# Minibinder variants against a chitin-binding type-1 domain protein

The starting design is a 90-residue helical minibinder that lies against a chitin-binding type-1 domain-containing protein from Sordariomycetidae.

Target: MFAYYLSSTILLLLPLGSLSAALPELLSPRAVSPNKTCGPSNSGYTCPADAACCSQYGYCGSTEPFCLTTANCQARYSNSSAACYAPRPGVSISIDGTCGNTGAGKNGYRCPGNATALSCCSAAGYCGTTSDHCDTGKGCQSGFGNCTGTRTSRDLFGVEVELSS

Starting design: DLKIIIVLIMLDILFYLYMMKLDKIKKEYGKELQNIAEEYYNAVQAGEDAGEAFKQMQEKMKKAKKEYEKKKKIALKIYIKLVIEVLKLL

The two are predicted to dock like this:
Amino acid sequence: MFAYYLSSTILLLLPLGSLSAALPELLSPRAVSPNKTCGPSNSGYTCPADAACCSQYGYCGSTEPFCLTTANCQARYSNSSAACYAPRPGVSISIDGTCGNTGAGKNGYRCPGNATALSCCSAAGYCGTTSDHCDTGKGCQSGFGNCTGTRTSRDLFGVEVELSS
Amino acid sequence: DLKIIIVLIMLDILFYLYMMKLDKIKKEYGKELQNIAEEYYNAVQAGEDAGEAFKQMQEKMKKAKKEYEKKKKIALKIYIKLVIEVLKLL
Repeated sequence: MFAYYLSSTILLLLPLGSLSAALPELLSPRAVSPNKTCGPSNSGYTCPADAACCSQYGYCGSTEPFCLTTANCQARYSNSSAACYAPRPGVSISIDGTCGNTGAGKNGYRCPGNATALSCCSAAGYCGTTSDHCDTGKGCQSGFGNCTGTRTSRDLFGVEVELSS
Repeated sequence: DLKIIIVLIMLDILFYLYMMKLDKIKKEYGKELQNIAEEYYNAVQAGEDAGEAFKQMQEKMKKAKKEYEKKKKIALKIYIKLVIEVLKLL
């Protein structure tokens, strides 16, 4: 195949400077996927607007498994570089069982609030339902899951009772 | 000689077909992993038992990887067998 010979011939046959600007749109390395595959393993396709995020597995979609930067969304192959987004702390539901901002919780995930098995975020940054996950006195992270054992009341000596004074 | 040329062409075609088969196996594996991840997300969003959904996701991903490796091994065995048969034509 003489691709570079053909390149030379095309340049010689198109002396109009403005026409050489028109050719690059056909040669954009970011062809939009015809079948919702994307990424370097799928011919470098990019995602269409209706499934804007290129997942780590090379498929286009619009839900958090495709779009979270922490799920390794491929911004380079998404509809735009802004299609991938970071988890919203305390809002995005855990996709790996981690949660919160301490211990294993580097991503700010929230545990599912109505789940019977994973509703509490431990101080270690894992979702679960045992007292080690759920007890406020053991460091349950209330911004990232449900916790039991409220503030408090009495065993205190005023350290935690008071929000403010 | 013509016989040697024909055999070399056949070997090139076999290698191309093998590479295409590997690419298909890899793409099918990626699609399966994507489907498994979406099942977990949808189950959690629907309010299902997130602990069970997470465990099922892990088991399905492990099974998918095992099947992927198995398919790669089978494809390689078939390719090697066909190469040997082509070389016997010399």

The binder's first helix runs across the target's Ser55, Tyr57, Tyr59 and Thr63 to Phe66, then reaches the loop holding Ile93 and Ser94. Its second helix meets the target's Asp96, Pro112 and Leu118. All structures and binding effects here come from computation, not experiment. Every swap is in the binder, and each variant is compared with the parent, the best design up to that point.

Variant 1. K26H leaves computed binding about level, and the parent stays. Lys26, in the first helix, has no lasting contact with the target, so there may be little to lose. The variant's pose is too uncertain to say what histidine does.

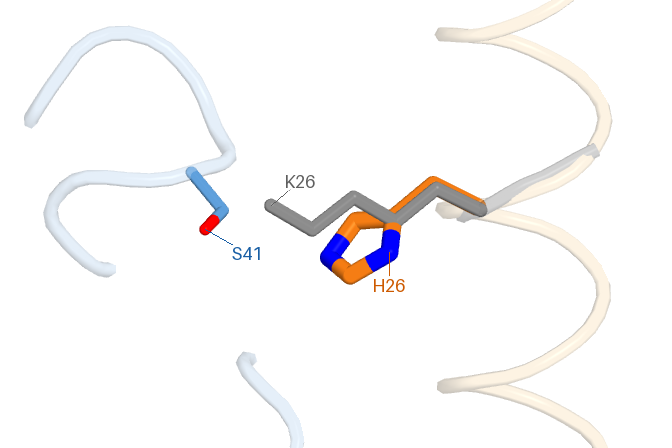
K26H near target Ser41, with the variant laid onto the parent's pose (old side chain gray, new one orange, target residues blue). In every panel, a dashed line is a polar contact in that particular model; the text follows the consensus of the predictions, so the two can differ.

Variant 2. With V44N, computed binding goes up, and this becomes the parent. Both valine and the more polar asparagine rest against target Ile93 from the first helix, so the contacts do not explain the gain.

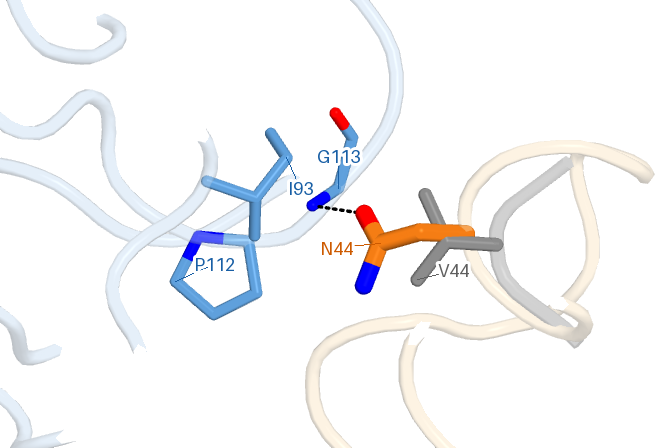
V44N with target Ile93, Pro112 and Gly113, the old binder laid onto the new pose.

Variant 3. G30V, K31W and Y40S together send computed binding far down, and no reliable pose emerges. In the parent, Gly30 grazes target Tyr57 and Tyr59, Lys31 leans on Tyr59, and Tyr40 touches target Ile93 while hydrogen bonding to the Ser94 backbone. Added bulk at the first two positions or the loss of tyrosine's reach could be responsible.

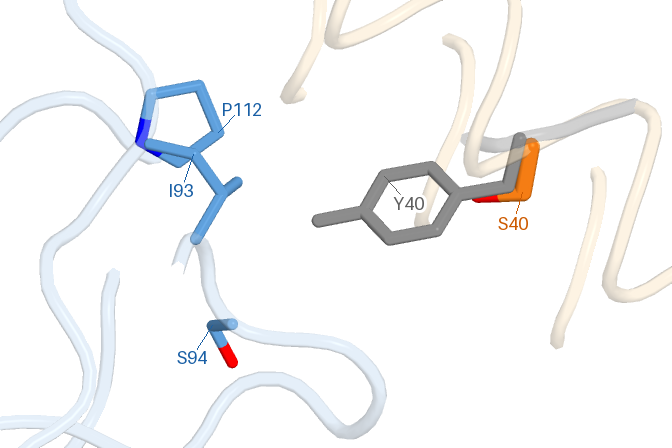
Y40S with target Ile93, Ser94 and Pro112.

Variant 4. Computed binding drops steeply with Y41S. Tyr41 lies across target Thr63, Glu64 and Pro65, at the start of a short helix. Aromatic rings stack well against proline, and serine is probably too small to cover this surface, though the variant cannot be placed with confidence.

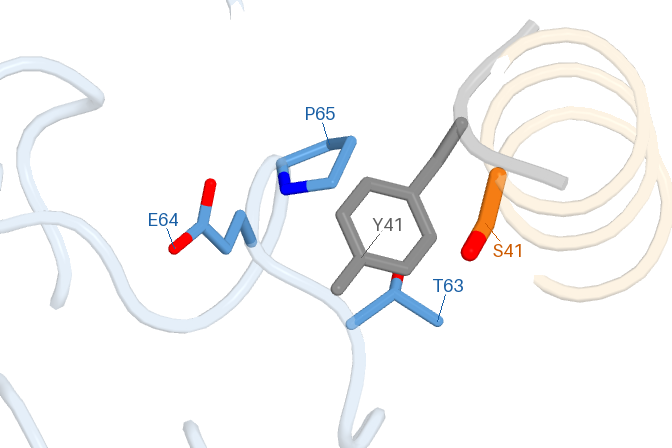
Y41S with target Thr63, Glu64 and Pro65.

Variant 5. K27H lowers computed binding. Lys27, in the first helix, hydrogen bonds to the backbone of target Ser41. The shorter, stiffer histidine may not reach that loop, but its pose is unresolved.

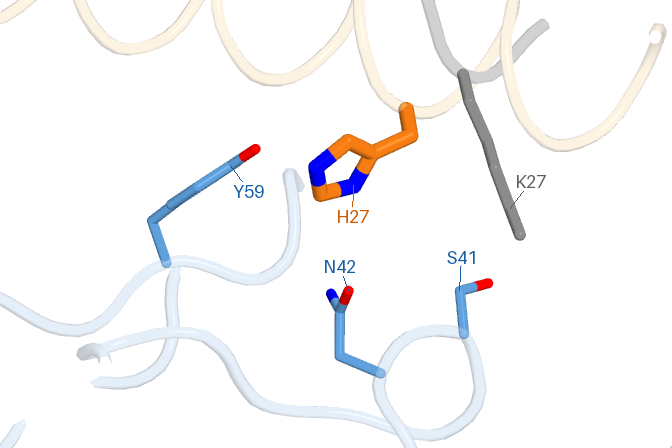
K27H with target Ser41, Asn42 and Tyr59.

Variant 6. After F54L, computed binding goes down. Phe54 extends from the second helix onto target Asp96 and Gly97. Leucine keeps the hydrophobic character without the flat ring, which may fit this loop better. No dependable pose is available to check that.

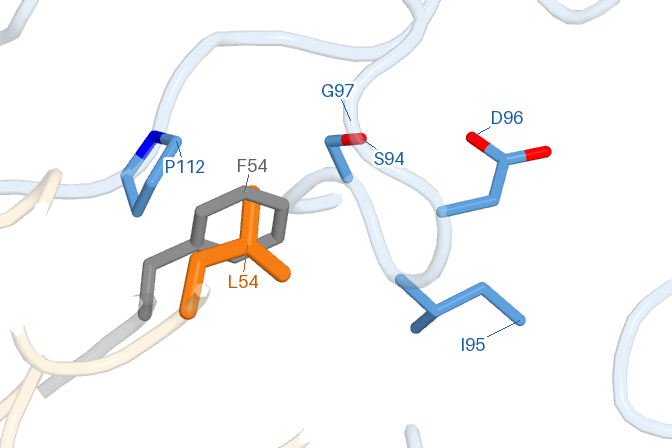
F54L with target Ser94, Ile95, Asp96, Gly97 and Pro112.

Variant 7. Q34I raises computed binding and is carried forward. Gln34 hydrogen bonds to target Ser55 amid Tyr57, Tyr59 and Phe66. Isoleucine gives up the bond but touches all four plus Pro65, plausibly suiting this aromatic patch. Elsewhere, the binder's Lys27 backbone gains a hydrogen bond to target Tyr59, its Glu38 gains one to target Thr63, and its Asp49 meets target Thr116, so the benefit may be spread out.

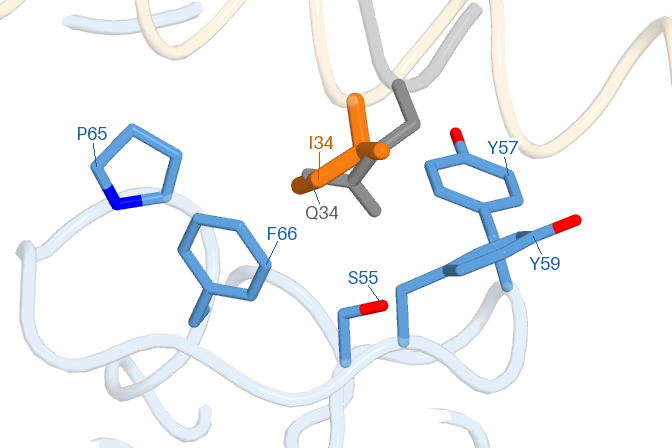
Q34I with target Ser55, Tyr57, Tyr59, Pro65 and Phe66.

Variant 8. Combining A37V, E38I and G51P brings a large fall in computed binding and leaves the pose in doubt. Ala37 sits against target Pro65, and Glu38 bonds to target Thr63 while touching Phe66. Gly51, in the second helix, skims target Pro112, Ala115, Ala117 and Leu118. Crowding by valine, the lost glutamate bond and proline strain are all possible causes.

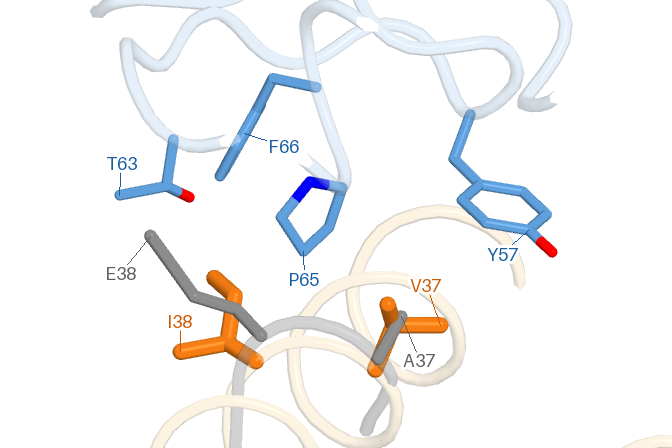
E38I and A37V with target Tyr57, Thr63, Pro65 and Phe66.

Variant 9. Computed binding goes far down with L2F, E38P and Y41D, and the model finds no trustworthy pose. Leu2 has no stable target contact, whereas Glu38 and Tyr41 together cover target Thr63 to Phe66. Proline could distort the first helix, and aspartate replaces a ring with a negative charge near target Glu64. The effects cannot be separated.

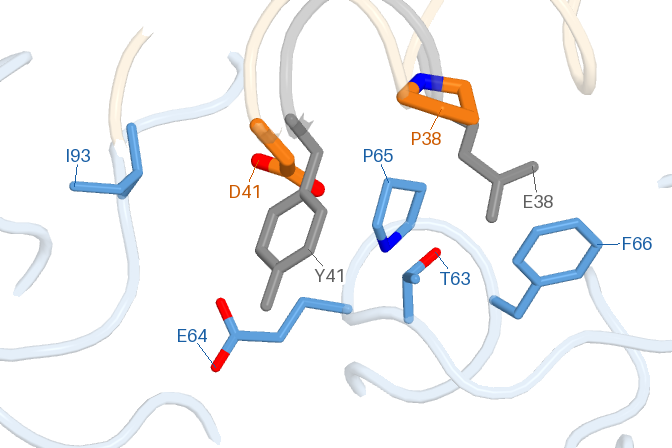
Y41D and E38P with target Thr63, Glu64, Pro65, Phe66 and Ile93, the variant laid onto the parent's pose.

Variant 10. G30N makes no real difference to computed binding and is not kept. Asparagine settles against target Tyr57, which glycine only brushes, while the binder's Asp49 loses touch with target Thr116. The two changes may offset each other.

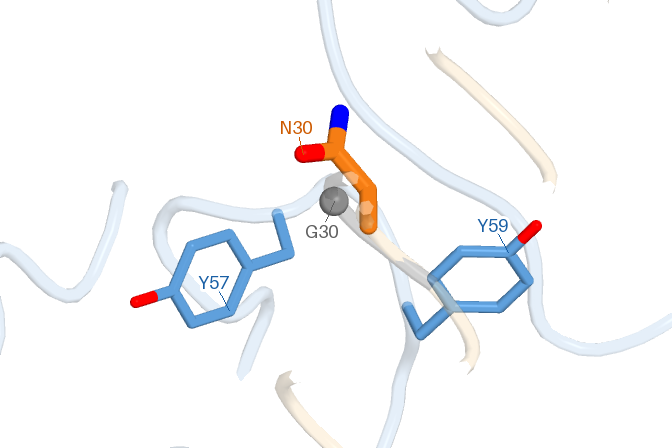
G30N with target Tyr57 and Tyr59.

Variant 11. A50G moves computed binding up, giving a new parent. Ala50, in the second helix, rests on target Pro112, whereas glycine makes a backbone-to-backbone hydrogen bond with target Gly113. Removing the methyl group likely lets the two main chains approach closely enough to pair.

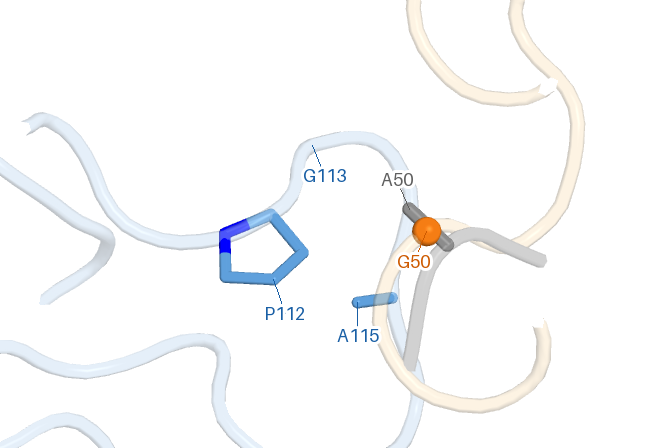
A50G with target Pro112, Gly113 and Ala115.

Variant 12. Computed binding holds steady with F15L, so the parent stands. Neither side chain keeps up any contact with the target from this part of the first helix.

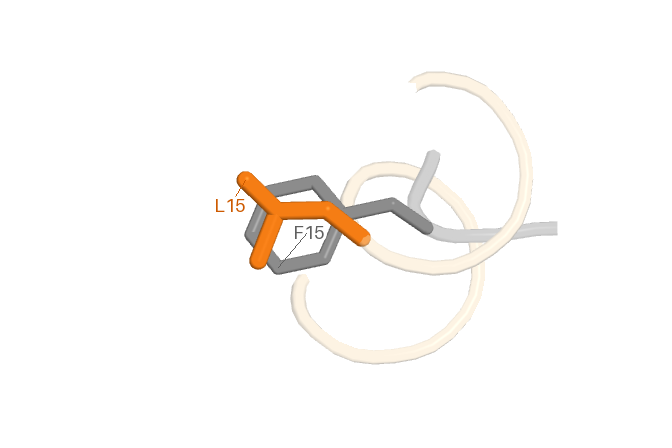
F15L, with no target residue close enough to draw.

Variant 13. With G30N, L33M and I34Q, computed binding goes up, and all three pass to the new parent. Asn30 now lies against target Tyr57, as does Met33 in place of leucine. Gln34 restores the hydrogen bond to target Ser55 but gives up Pro65. The binder's Tyr40 and Phe54 both gain target Ile95, while its Lys27 loses both hydrogen bonds and its Ala37 leaves target Pro65. G30N alone is neutral on an earlier parent, and I34Q undoes an earlier gain, so methionine or the combination may matter. No variant isolates L33M.

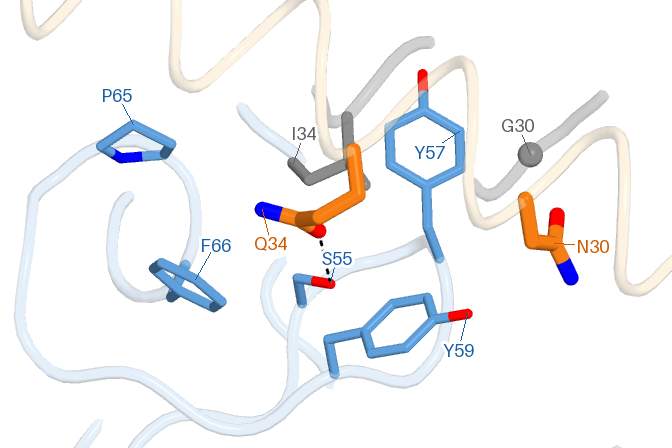
I34Q and G30N with target Ser55, Tyr57, Tyr59, Pro65 and Phe66.

Variant 14. N44V leaves computed binding essentially unchanged, and Asn44 stays. Valine keeps the contact with target Ile93 and adds Pro112, while the binder's Tyr40 trades its packing against target Ser94 and Ile95 for Pro112. Asparagine's advantage in variant 2 therefore seems to depend on the surrounding sequence.

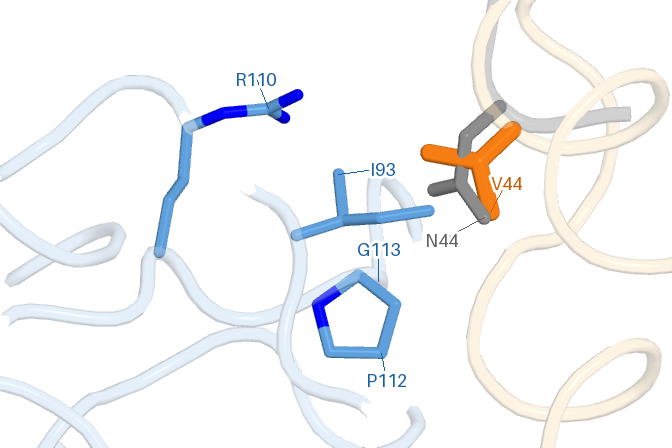
N44V with target Ile93, Arg110, Pro112 and Gly113.

Variant 15. I4A has no appreciable effect on computed binding and is dropped. Near the start of the first helix, neither isoleucine nor alanine holds a persistent target contact.

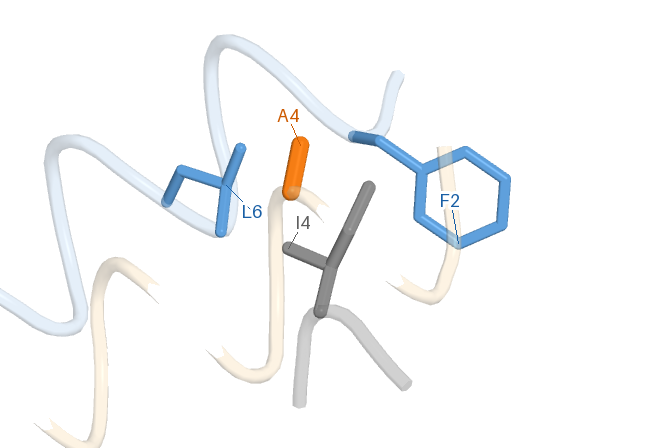
I4A with target Phe2 and Leu6.

Variant 16. K31L, Y41V and N44V together take computed binding sharply down. Leu31 still meets target Tyr59 and Val44 still meets Ile93, but Val41 keeps only Pro65, losing Thr63 and Glu64. The binder's Tyr40 and Phe54 gain target Pro112, Tyr40 loses its packing against target Ser94 and Ile95, and the binder's Gly47 loses its backbone bond to target Asn114. N44V alone is neutral, and variant 4 makes the missing Tyr41 ring the likeliest cause, though K31L may contribute.

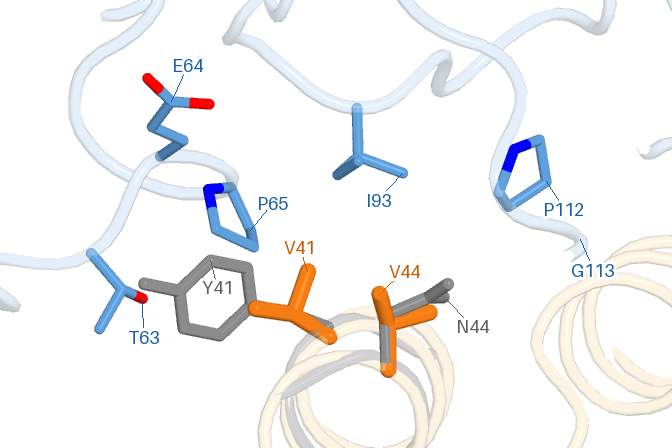
Y41V and N44V with target Thr63, Glu64, Pro65, Ile93, Pro112 and Gly113.

The best design overall is variant 13, which differs from the start by G30N, L33M, V44N and A50G. Its computed binding is far higher than the starting design's, and its interface is modelled with confidence.

Final design: DLKIIIVLIMLDILFYLYMMKLDKIKKEYNKEMQNIAEEYYNANQAGEDGGEAFKQMQEKMKKAKKEYEKKKKIALKIYIKLVIEVLKLL

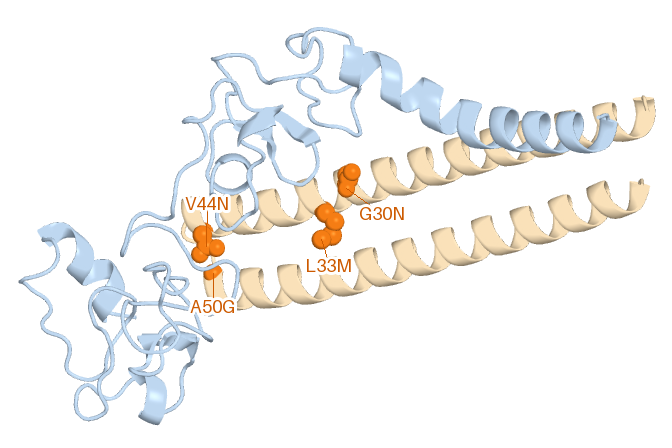
The final complex, target pale blue and binder pale orange, with side chains that differ from the start as orange spheres.

On this target, the predictions favor aromatic rings at two binder positions: Tyr41 over target Thr63 to Pro65, and Phe54 against target Ile95 to Gly97 and Leu118. Every variant that replaces Tyr41 fares much worse. The binder's Tyr40 also joins target Ile93 to Ile95 through packing and a hydrogen bond, although it is never tested alone.

The target's aromatic patch of Tyr57, Tyr59 and Phe66 is covered by the binder's Asn30, Lys31, Met33, Gln34 and Glu38. Position 34 can take hydrophobic isoleucine or hydrogen-bonding glutamine, apparently depending on its neighbors, and position 44 accepts asparagine or valine beside target Ile93. At the target loop from Gly113 to Thr116, the predictions favor a close, polar approach: the binder's Gly50 pairs with Gly113, its Gly47 with Asn114 and its Asp49 with Thr116.

The predictions argue against shrinking Tyr41 or Phe54 and against histidine at 27. Prolines in the interface helices also look risky, though they appear only alongside other swaps. Changes at binder positions 4, 15 and 26, which lack lasting target contacts, offer no computed gain.